Scientist: The target is a UPF0147 family protein from the DPANN group, with this sequence: MPEAIQDVVELLAQIETDFSVPKNIRIRVRNAIDVLEDDSGSLLAVKADKALEELEAVSNDSNLPTYTRTQIWHIVSLLESNK

The starting binder is a nanobody, numbered sequentially rather than by an antibody scheme: QVQLVESGGGLVQAGGSLRLSCAASGNLSGYYIVGWYRQTPGSQRELVATILRTRGNYAGNTNYVDSVKGRFTISGDNAKNTVYLQMSSLKPEDTAVYYCNLNNIDRDVNEISLYWGQGTQVTVSS

Modelled complex:
Amino acid sequence: MPEAIQDVVELLAQIETDFSVPKNIRIRVRNAIDVLEDDSGSLLAVKADKALEELEAVSNDSNLPTYTRTQIWHIVSLLESNK
Amino acid sequence: QVQLVESGGGLVQAGGSLRLSCAASGNLSGYYIVGWYRQTPGSQRELVATILRTRGNYAGNTNYVDSVKGRFTISGDNAKNTVYLQMSSLKPEDTAVYYCNLNNIDRDVNEISLYWGQGTQVTVSS
């Protein structure tokens, strides 16, 4: 797994364990991590697009803390740049 | 603990330029996000630009609010633990107190680490 994608997973893991973040959001973050870590042979671009779908739903949630929204913005940017 | 000190604000004519600095000291993790926000009296702080710092030093991982794209550039100097906001083509509506924010991200410590500087005034006269 490329270094940039490892960084994406590490950043997402911080959000998943942040109990100030609503549980429904932490579940979507876990889904994104699981897709990115999938070893089934899918192309990185395919896995990244699936993860981005989960993260887009996160970005639209009005209950997301401001600092978390900034984290998601950068994670999305990093993921888009390295797929 | 992380401490942030902003500098570089001042009075400038419309069309002019300024460079803001945010110097960080303390225990920085391998991942942190530095952001510039601005605030006018009676309003909430508005995001301006953010930069992600990682072990990989992804210099292009920056984001901007639409109103400053093409005019402002956020950058970092790892040797000085300093983040800059280069502001060009300044407009009177850019007048605000500019604040540096640092979100220190550590996977091994399940705690939120958010830090703010004291702010630096930018005034753009017409």

Where do they meet?

Colleague: Mostly along two helical stretches of the target. One offers acidic Asp7 and Glu10 beside Leu11 and Gln14; the other offers Tyr67, Thr70, Gln71, Trp73 and His74. The binder uses all three CDR loops and some framework. Every structure and outcome here is predicted, and none is measured.

Scientist: Each round modifies the best design so far, the parent sequence. The first is Arg55Ser + Arg107Leu. In CDR2, Arg55 forms salt bridges with target Asp7 and Glu10; in CDR3, Arg107 grazes target Glu10, Ala13 and Gln14. Is the variant better, worse or the same?

Colleague: Predicted worse, with no reliable placement on the target. Removing positive charges beside an acidic patch is a plausible cause.

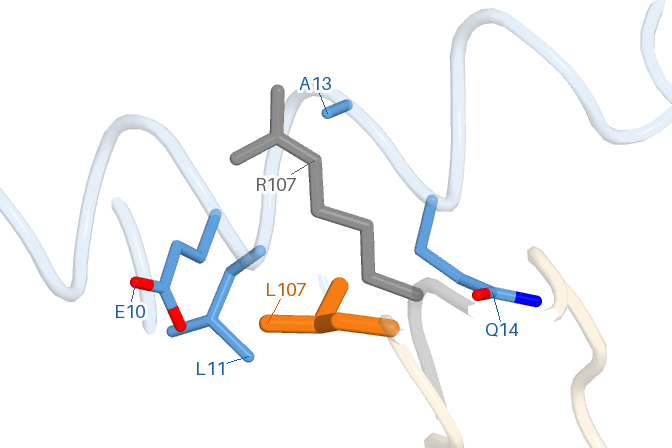
Arg107Leu overlaid on the parent pose near target Glu10, Leu11, Ala13 and Gln14, with the old side chain gray, the new orange and the target's residues blue. Only one of the repeated predictions is pictured each time, with dashes for its possible hydrogen bonds; some don't hold up in repeat predictions, and the text doesn't count them.

Scientist: Next is Leu28Ile + Gly30Glu + Thr54Leu + Asn103Gly. The CDR1 positions 28 and 30 have no lasting contact, Thr54 brushes target Asp7, and CDR3's Asn103 hydrogen-bonds to target Gln71. Weaker or stronger?

Colleague: Weaker, by prediction, and its pose is uncertain. Glycine cannot supply that side-chain bond, though the other mutations may contribute.

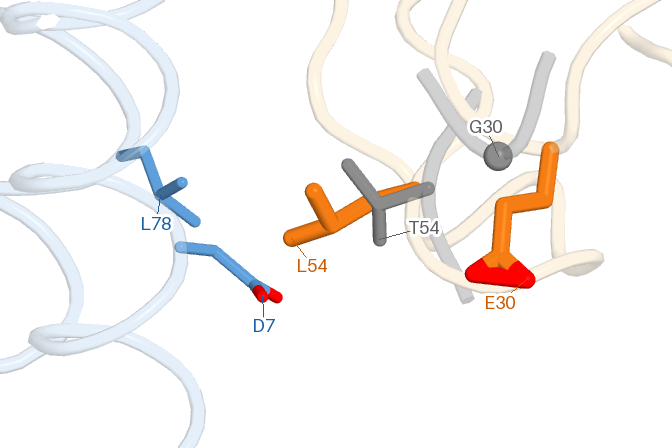
Thr54Leu + Gly30Glu overlaid on the parent pose, with target Asp7 and Leu78.

Scientist: CDR2's Thr50 lies against target Thr70 and hydrogen-bonds to target His74, while Arg107 is peripheral. Following Thr50Tyr + Arg107Lys, how does the binder compare?

Colleague: It is expected to bind worse than the parent sequence. No dependable complex emerges, but tyrosine may be too large for threonine's place.

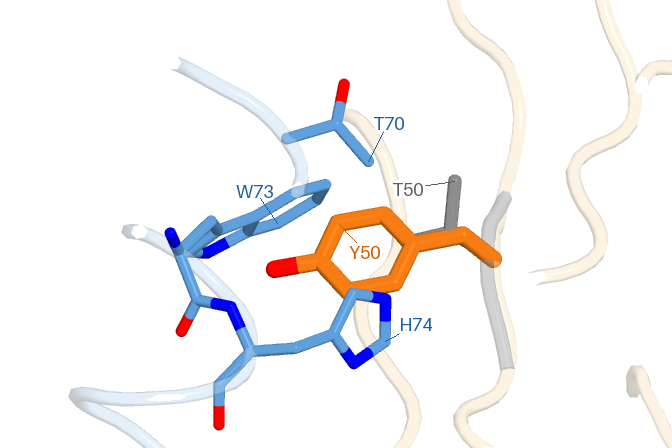
Thr50Tyr overlaid on the parent pose, with target Thr70, Trp73 and His74.

Scientist: What's the likely effect of Gly56Pro + Val109Thr + Asn110Phe + Glu111Val? Among these, only CDR3's Asn110 reaches the target, lightly, at Thr17 and Phe19.

Colleague: Likely a loss in predicted binding. The pose is unresolved, and the old contacts don't explain the result.

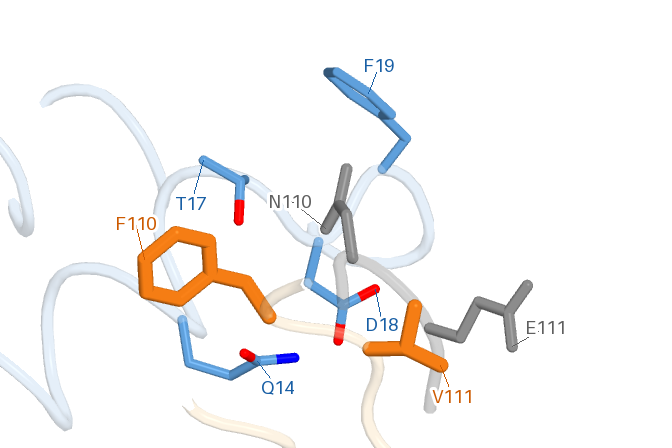
Asn110Phe + Glu111Val overlaid on the parent pose, with target Gln14, Thr17, Asp18 and Phe19.

Scientist: Take Tyr31Thr + Ile51Leu + Ile105Leu + Arg107Ser. CDR1's Tyr31 hydrogen-bonds to target Asp7 and Glu10 and covers Leu11. CDR3's Ile105 rests on target Leu11 and Gln14, while Ile51 and Arg107 make only glancing contact. Is this a poorer binder?

Colleague: Yes, poorer as modelled, without a trustworthy pose. Threonine probably cannot span the surface that tyrosine covers, although that mutation isn't isolated.

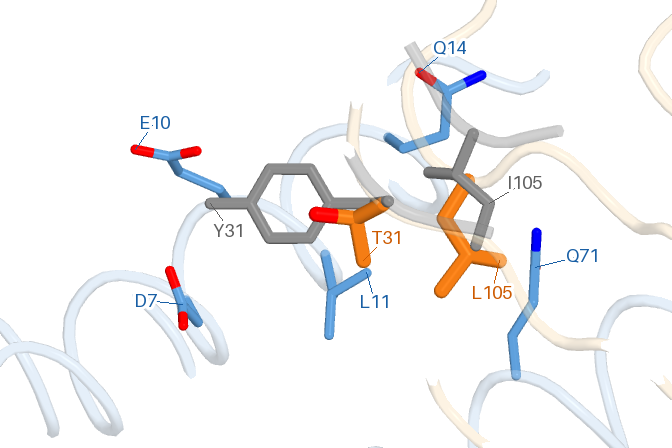
Ile105Leu + Tyr31Thr overlaid on the parent pose, with target Asp7, Glu10, Leu11, Gln14 and Gln71.

Scientist: Is Ile51Thr + Thr54Asn + Ile105Val + Asp106Phe a gain or a loss? Ile105 has the packing just described; the others skim target His74, Asp7 and Gln14, respectively.

Colleague: Seemingly a loss, computationally. The geometry is uncertain, but shortening Ile105 could loosen the fit against target Leu11.

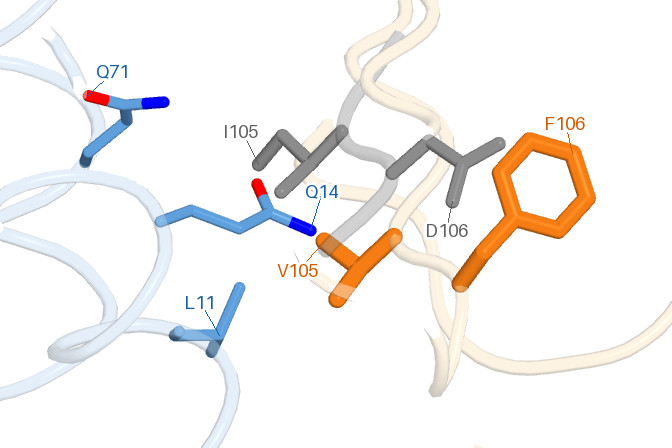
Ile105Val + Asp106Phe, with target Leu11, Gln14 and Gln71.

Scientist: Thr50Asn + Tyr58Ala changes the threonine against target Thr70 and His74, plus a CDR2 tyrosine with no stable contact. Better, worse or the same?

Colleague: Worse in the prediction, with no clear binding arrangement. Asparagine is polar too, but may not reproduce threonine's compact, branched fit.

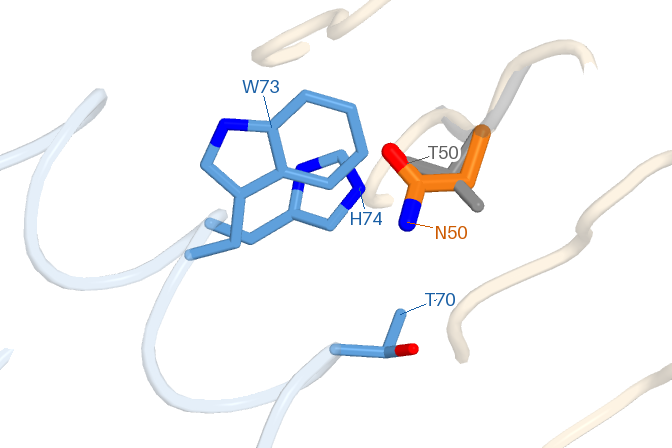
Thr50Asn overlaid on the parent pose, with target Thr70, Trp73 and His74.

Scientist: CDR2's Leu52 nestles against target Leu11 and His74, while Glu111 has no regular partner. Weaker or stronger with Leu52Trp + Glu111Asp?

Colleague: Predicted weaker. The variant cannot be placed with confidence; tryptophan's bulk may crowd the space between the target helices.

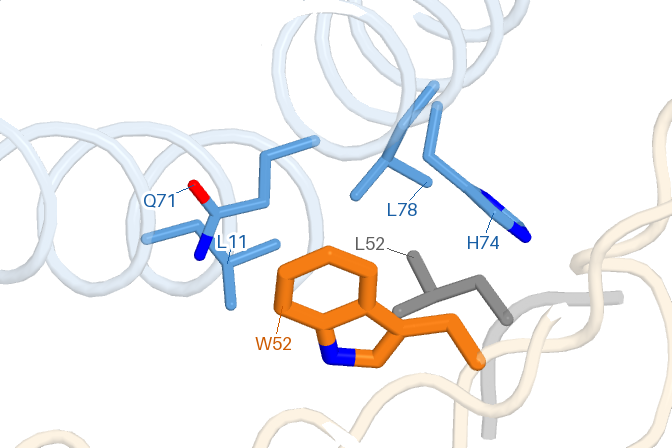
Leu52Trp, with target Leu11, Gln71, His74 and Leu78.

Scientist: CDR1's Ile33 sits against target Thr70, Gln71 and His74, and Asn110 is at the rim. Following Ile33Thr + Asn110Thr, how does binding compare?

Colleague: It is computed to be worse, with no settled pose. A smaller, more polar residue at 33 probably covers that helix less well.

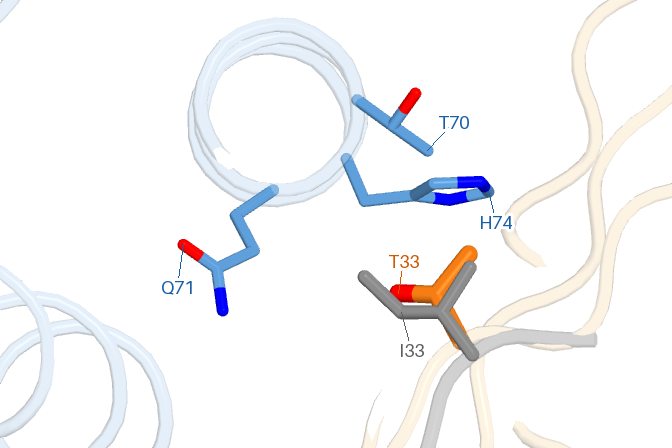
Ile33Thr overlaid on the parent pose, with target Thr70, Gln71 and His74.

Scientist: What's the likely effect of Ile33Leu + Tyr58Phe, changing that same packing residue and the noncontacting tyrosine?

Colleague: Likely a loss, as predicted, and the placement is doubtful. Leucine keeps the hydrophobicity, so branching may matter at 33, unless the missing Tyr58 hydroxyl is responsible.

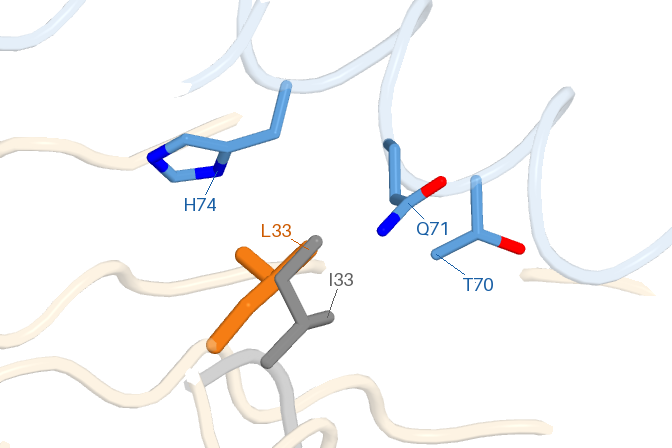
Ile33Leu, with target Thr70, Gln71 and His74.

Scientist: Ile33Val + Leu52Trp alters residues that both lean on target His74. Is it a poorer binder?

Colleague: Yes, it is expected to be poorer, and lacks a convincing pose. Both Trp52 variants lose, which fits crowding and leaves valine's own effect unknown.

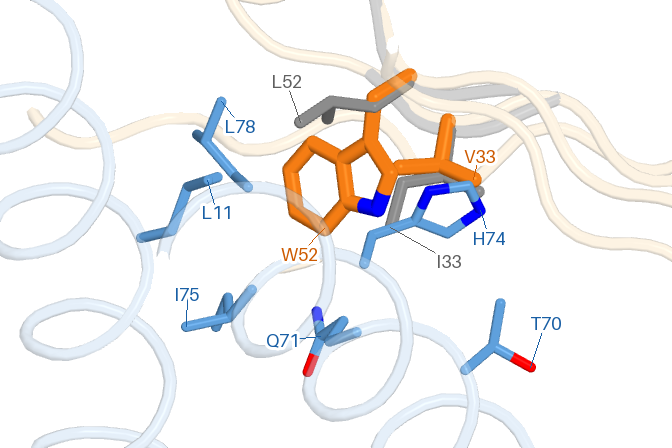
Leu52Trp + Ile33Val overlaid on the parent pose, with target Leu11, Thr70, Gln71, His74, Ile75 and Leu78.

Scientist: Thr50Asn + Asn103Met replaces hydrogen-bond partners of target His74 and Gln71, respectively. Gain or loss?

Colleague: Seemingly a loss in modelled binding, with the arrangement undetermined. Methionine lacks asparagine's amide, and Asn50 may again fit badly.

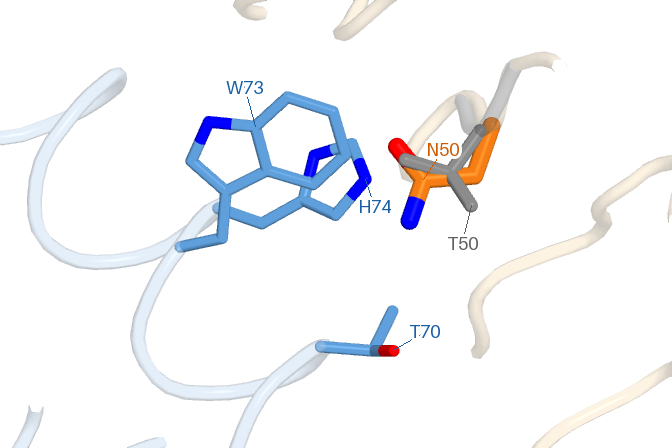
Thr50Asn overlaid on the parent pose, with target Thr70, Trp73 and His74.

Scientist: Leu52Phe + Arg107His changes the leucine on target Leu11 and His74 and the arginine near target Glu10. Better, worse or the same?

Colleague: Predicted worse, without a reliable pose, so the parent sequence is still the start. Another aromatic at 52 may be too bulky, though reduced charge at 107 could also matter.

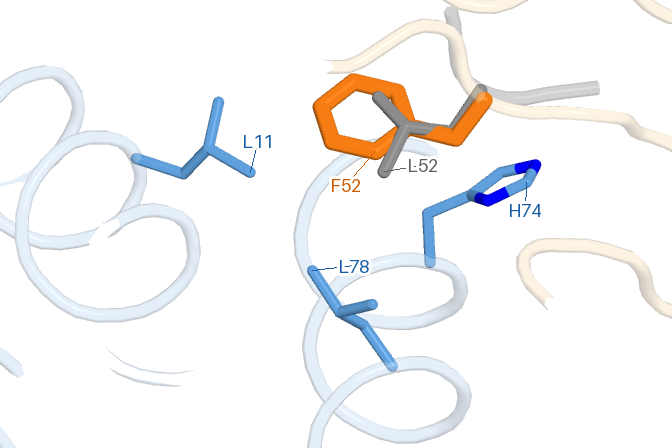
Leu52Phe, with target Leu11, His74 and Leu78.

Scientist: Consider Gly30Arg + Thr54Leu + Asn57Ser + Asn103Gln. Gly30 and Asn57 have no persistent contacts, Thr54 brushes target Asp7, and Asn103 bonds to target Gln71. Weaker or stronger?

Colleague: Far stronger, by prediction, and all four mutations enter the parent sequence. Gln103 keeps the bond to target Gln71, adds hydrogen bonds to Thr70 and the Tyr67 backbone, and lies against Tyr67. Leu54 meets target Leu78, while Arg30 and Ser57 find no steady partners.

Elsewhere, binder Tyr37, Leu47 and Leu52 gain packing against target Thr66, Thr70 and Leu78, respectively. Binder Leu52 leaves target Leu11, and binder Ile112 leaves target Asp18. Glutamine's extra methylene plausibly carries its amide within reach of more partners. It isn't tested alone, however, and Leu54 has now appeared in both a loss and a gain.

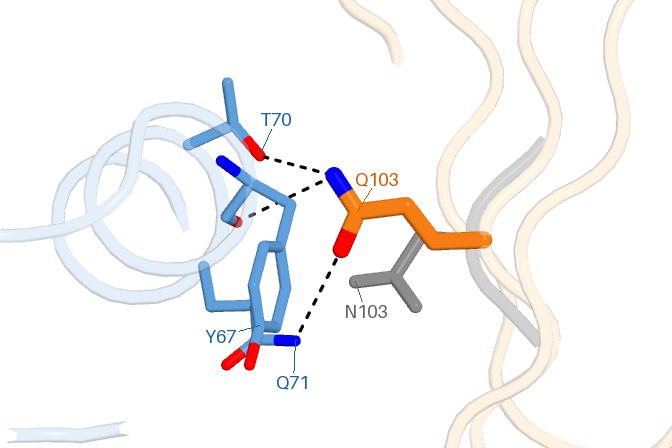
Asn103Gln, with target Tyr67, Thr70 and Gln71.

Scientist: Binder Arg55 now forms salt bridges with target Glu3 and Asp7 and also packs against Glu3. CDR1's Tyr32 has no sustained contact. Following Tyr32Ala + Arg55Lys, how does the binder compare?

Colleague: It is predicted to bind better, and both mutations carry forward. Lys55 keeps those salt bridges, and Ala32 makes no steady contact. Binder Asn61 gains a hydrogen bond to target Ser77, while binder Leu54, Asn61 and Ile105 lose packing on target Leu78, His74 and Gln71, respectively. Lysine appears to satisfy the acidic patch, but these contacts don't clearly explain the gain.

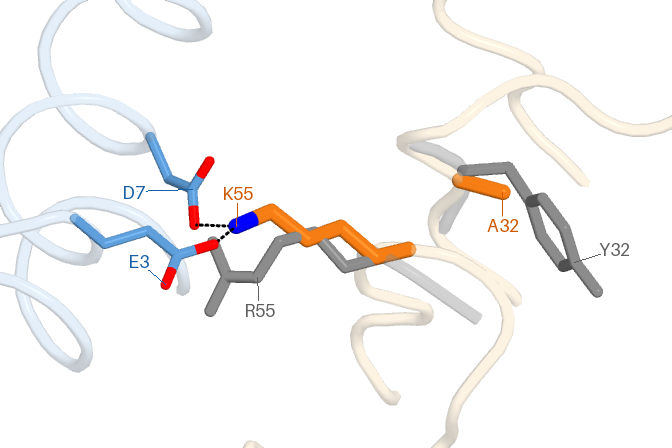
Arg55Lys + Tyr32Ala, with target Glu3 and Asp7.

Scientist: What's the likely effect of Tyr31Gly + Leu52Met + Leu54Met + Asn110Arg? Tyr31 bonds to target Asp7 and lies across Asp7, Glu10 and Leu11. Leu52 contacts target His74 and Leu78, Leu54 rests on target Asp7, and Asn110's backbone bonds to target Gln14.

Colleague: A large predicted loss. Gly31 scarcely reaches target Leu11. Met52 meets target Leu11 and His74, Met54 meets target Asp7 and Leu11, and Arg110 meets target Thr17. Binder Arg30 gains a salt bridge to target Glu10, but the hydrogen bonds from binder Asn61 to target Ser77 and binder Gln103 to target Thr70 disappear. The new contacts probably cannot make up for those bonds and the tyrosine ring.

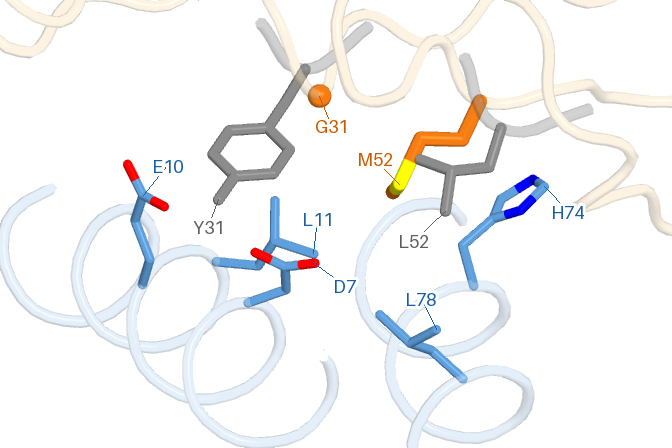
Tyr31Gly + Leu52Met, with target Asp7, Glu10, Leu11, His74 and Leu78.

Scientist: Tyr31Val + Gln103Ser replaces that same tyrosine and the glutamine bonded to target Tyr67, Thr70 and Gln71. Is this a poorer binder than the parent sequence?

Colleague: Yes, far poorer as computed. Val31 only grazes target Leu11, and Ser103 holds no stable contact. Binder Ile105 also loses target Leu11, and binder Arg107 loses target Ala13 and its bond to the Glu10 backbone, although Lys55 gains packing on target Glu3. Both replacements seem too short to reach the old partners.

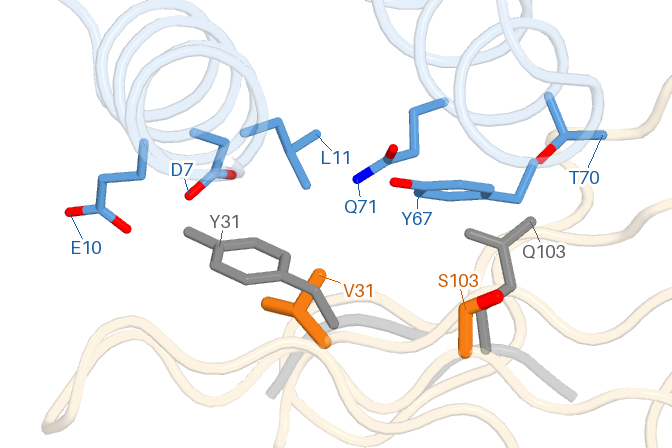
Tyr31Val + Gln103Ser, with target Asp7, Glu10, Leu11, Tyr67, Thr70 and Gln71.

Scientist: And Arg30Ser + Tyr31Glu + Ile51Met + Glu111Asp? Arg30 has no steady partner, Tyr31 covers the acidic patch, and Ile51 and Glu111 skim target His74 and Gln14, respectively. Gain or loss?

Colleague: Seemingly a large loss in predicted binding, with no dependable pose. Glutamate at 31 removes the ring and may repel target Asp7 and Glu10.

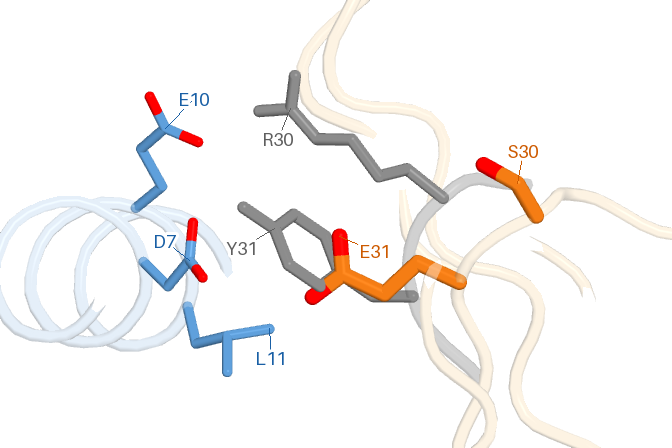
Tyr31Glu + Arg30Ser, with target Asp7, Glu10 and Leu11.

Scientist: Which design is best overall?

Colleague: The one carrying Gly30Arg + Tyr32Ala + Thr54Leu + Arg55Lys + Asn57Ser + Asn103Gln. It has a confidently modelled interface and is predicted to bind far better than the start: QVQLVESGGGLVQAGGSLRLSCAASGNLSRYAIVGWYRQTPGSQRELVATILRLKGSYAGNTNYVDSVKGRFTISGDNAKNTVYLQMSSLKPEDTAVYYCNLQNIDRDVNEISLYWGQGTQVTVSS

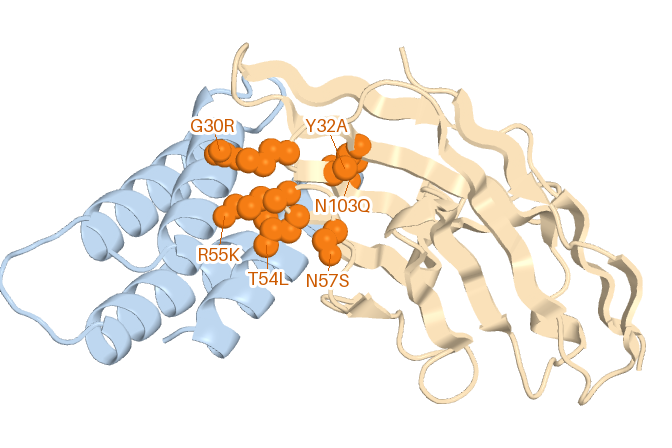
The whole final complex, with the target pale blue, the binder pale orange and side chains that differ from the start as orange spheres.

Scientist: What does this target want from a binder?

Colleague: Along the target's acidic helix, the predictions favor binder Tyr31 for its ring and hydroxyl, positive side chains at 55 and 107, and Ile105 against target Leu11 and Gln14. Around target His74, they favor compact Ile33, Thr50 and Leu52, supported by framework Leu47, Asn61 and Asn63. At binder position 103 they favor glutamine, whose amide can reach target Tyr67, Thr70 and Gln71.

They argue against small or acidic residues at 31, aromatics at 50 or 52, reshaping Ile33, and giving up the charge at 55 or the amide at 103. Because every round combines mutations, each of these preferences remains an inference.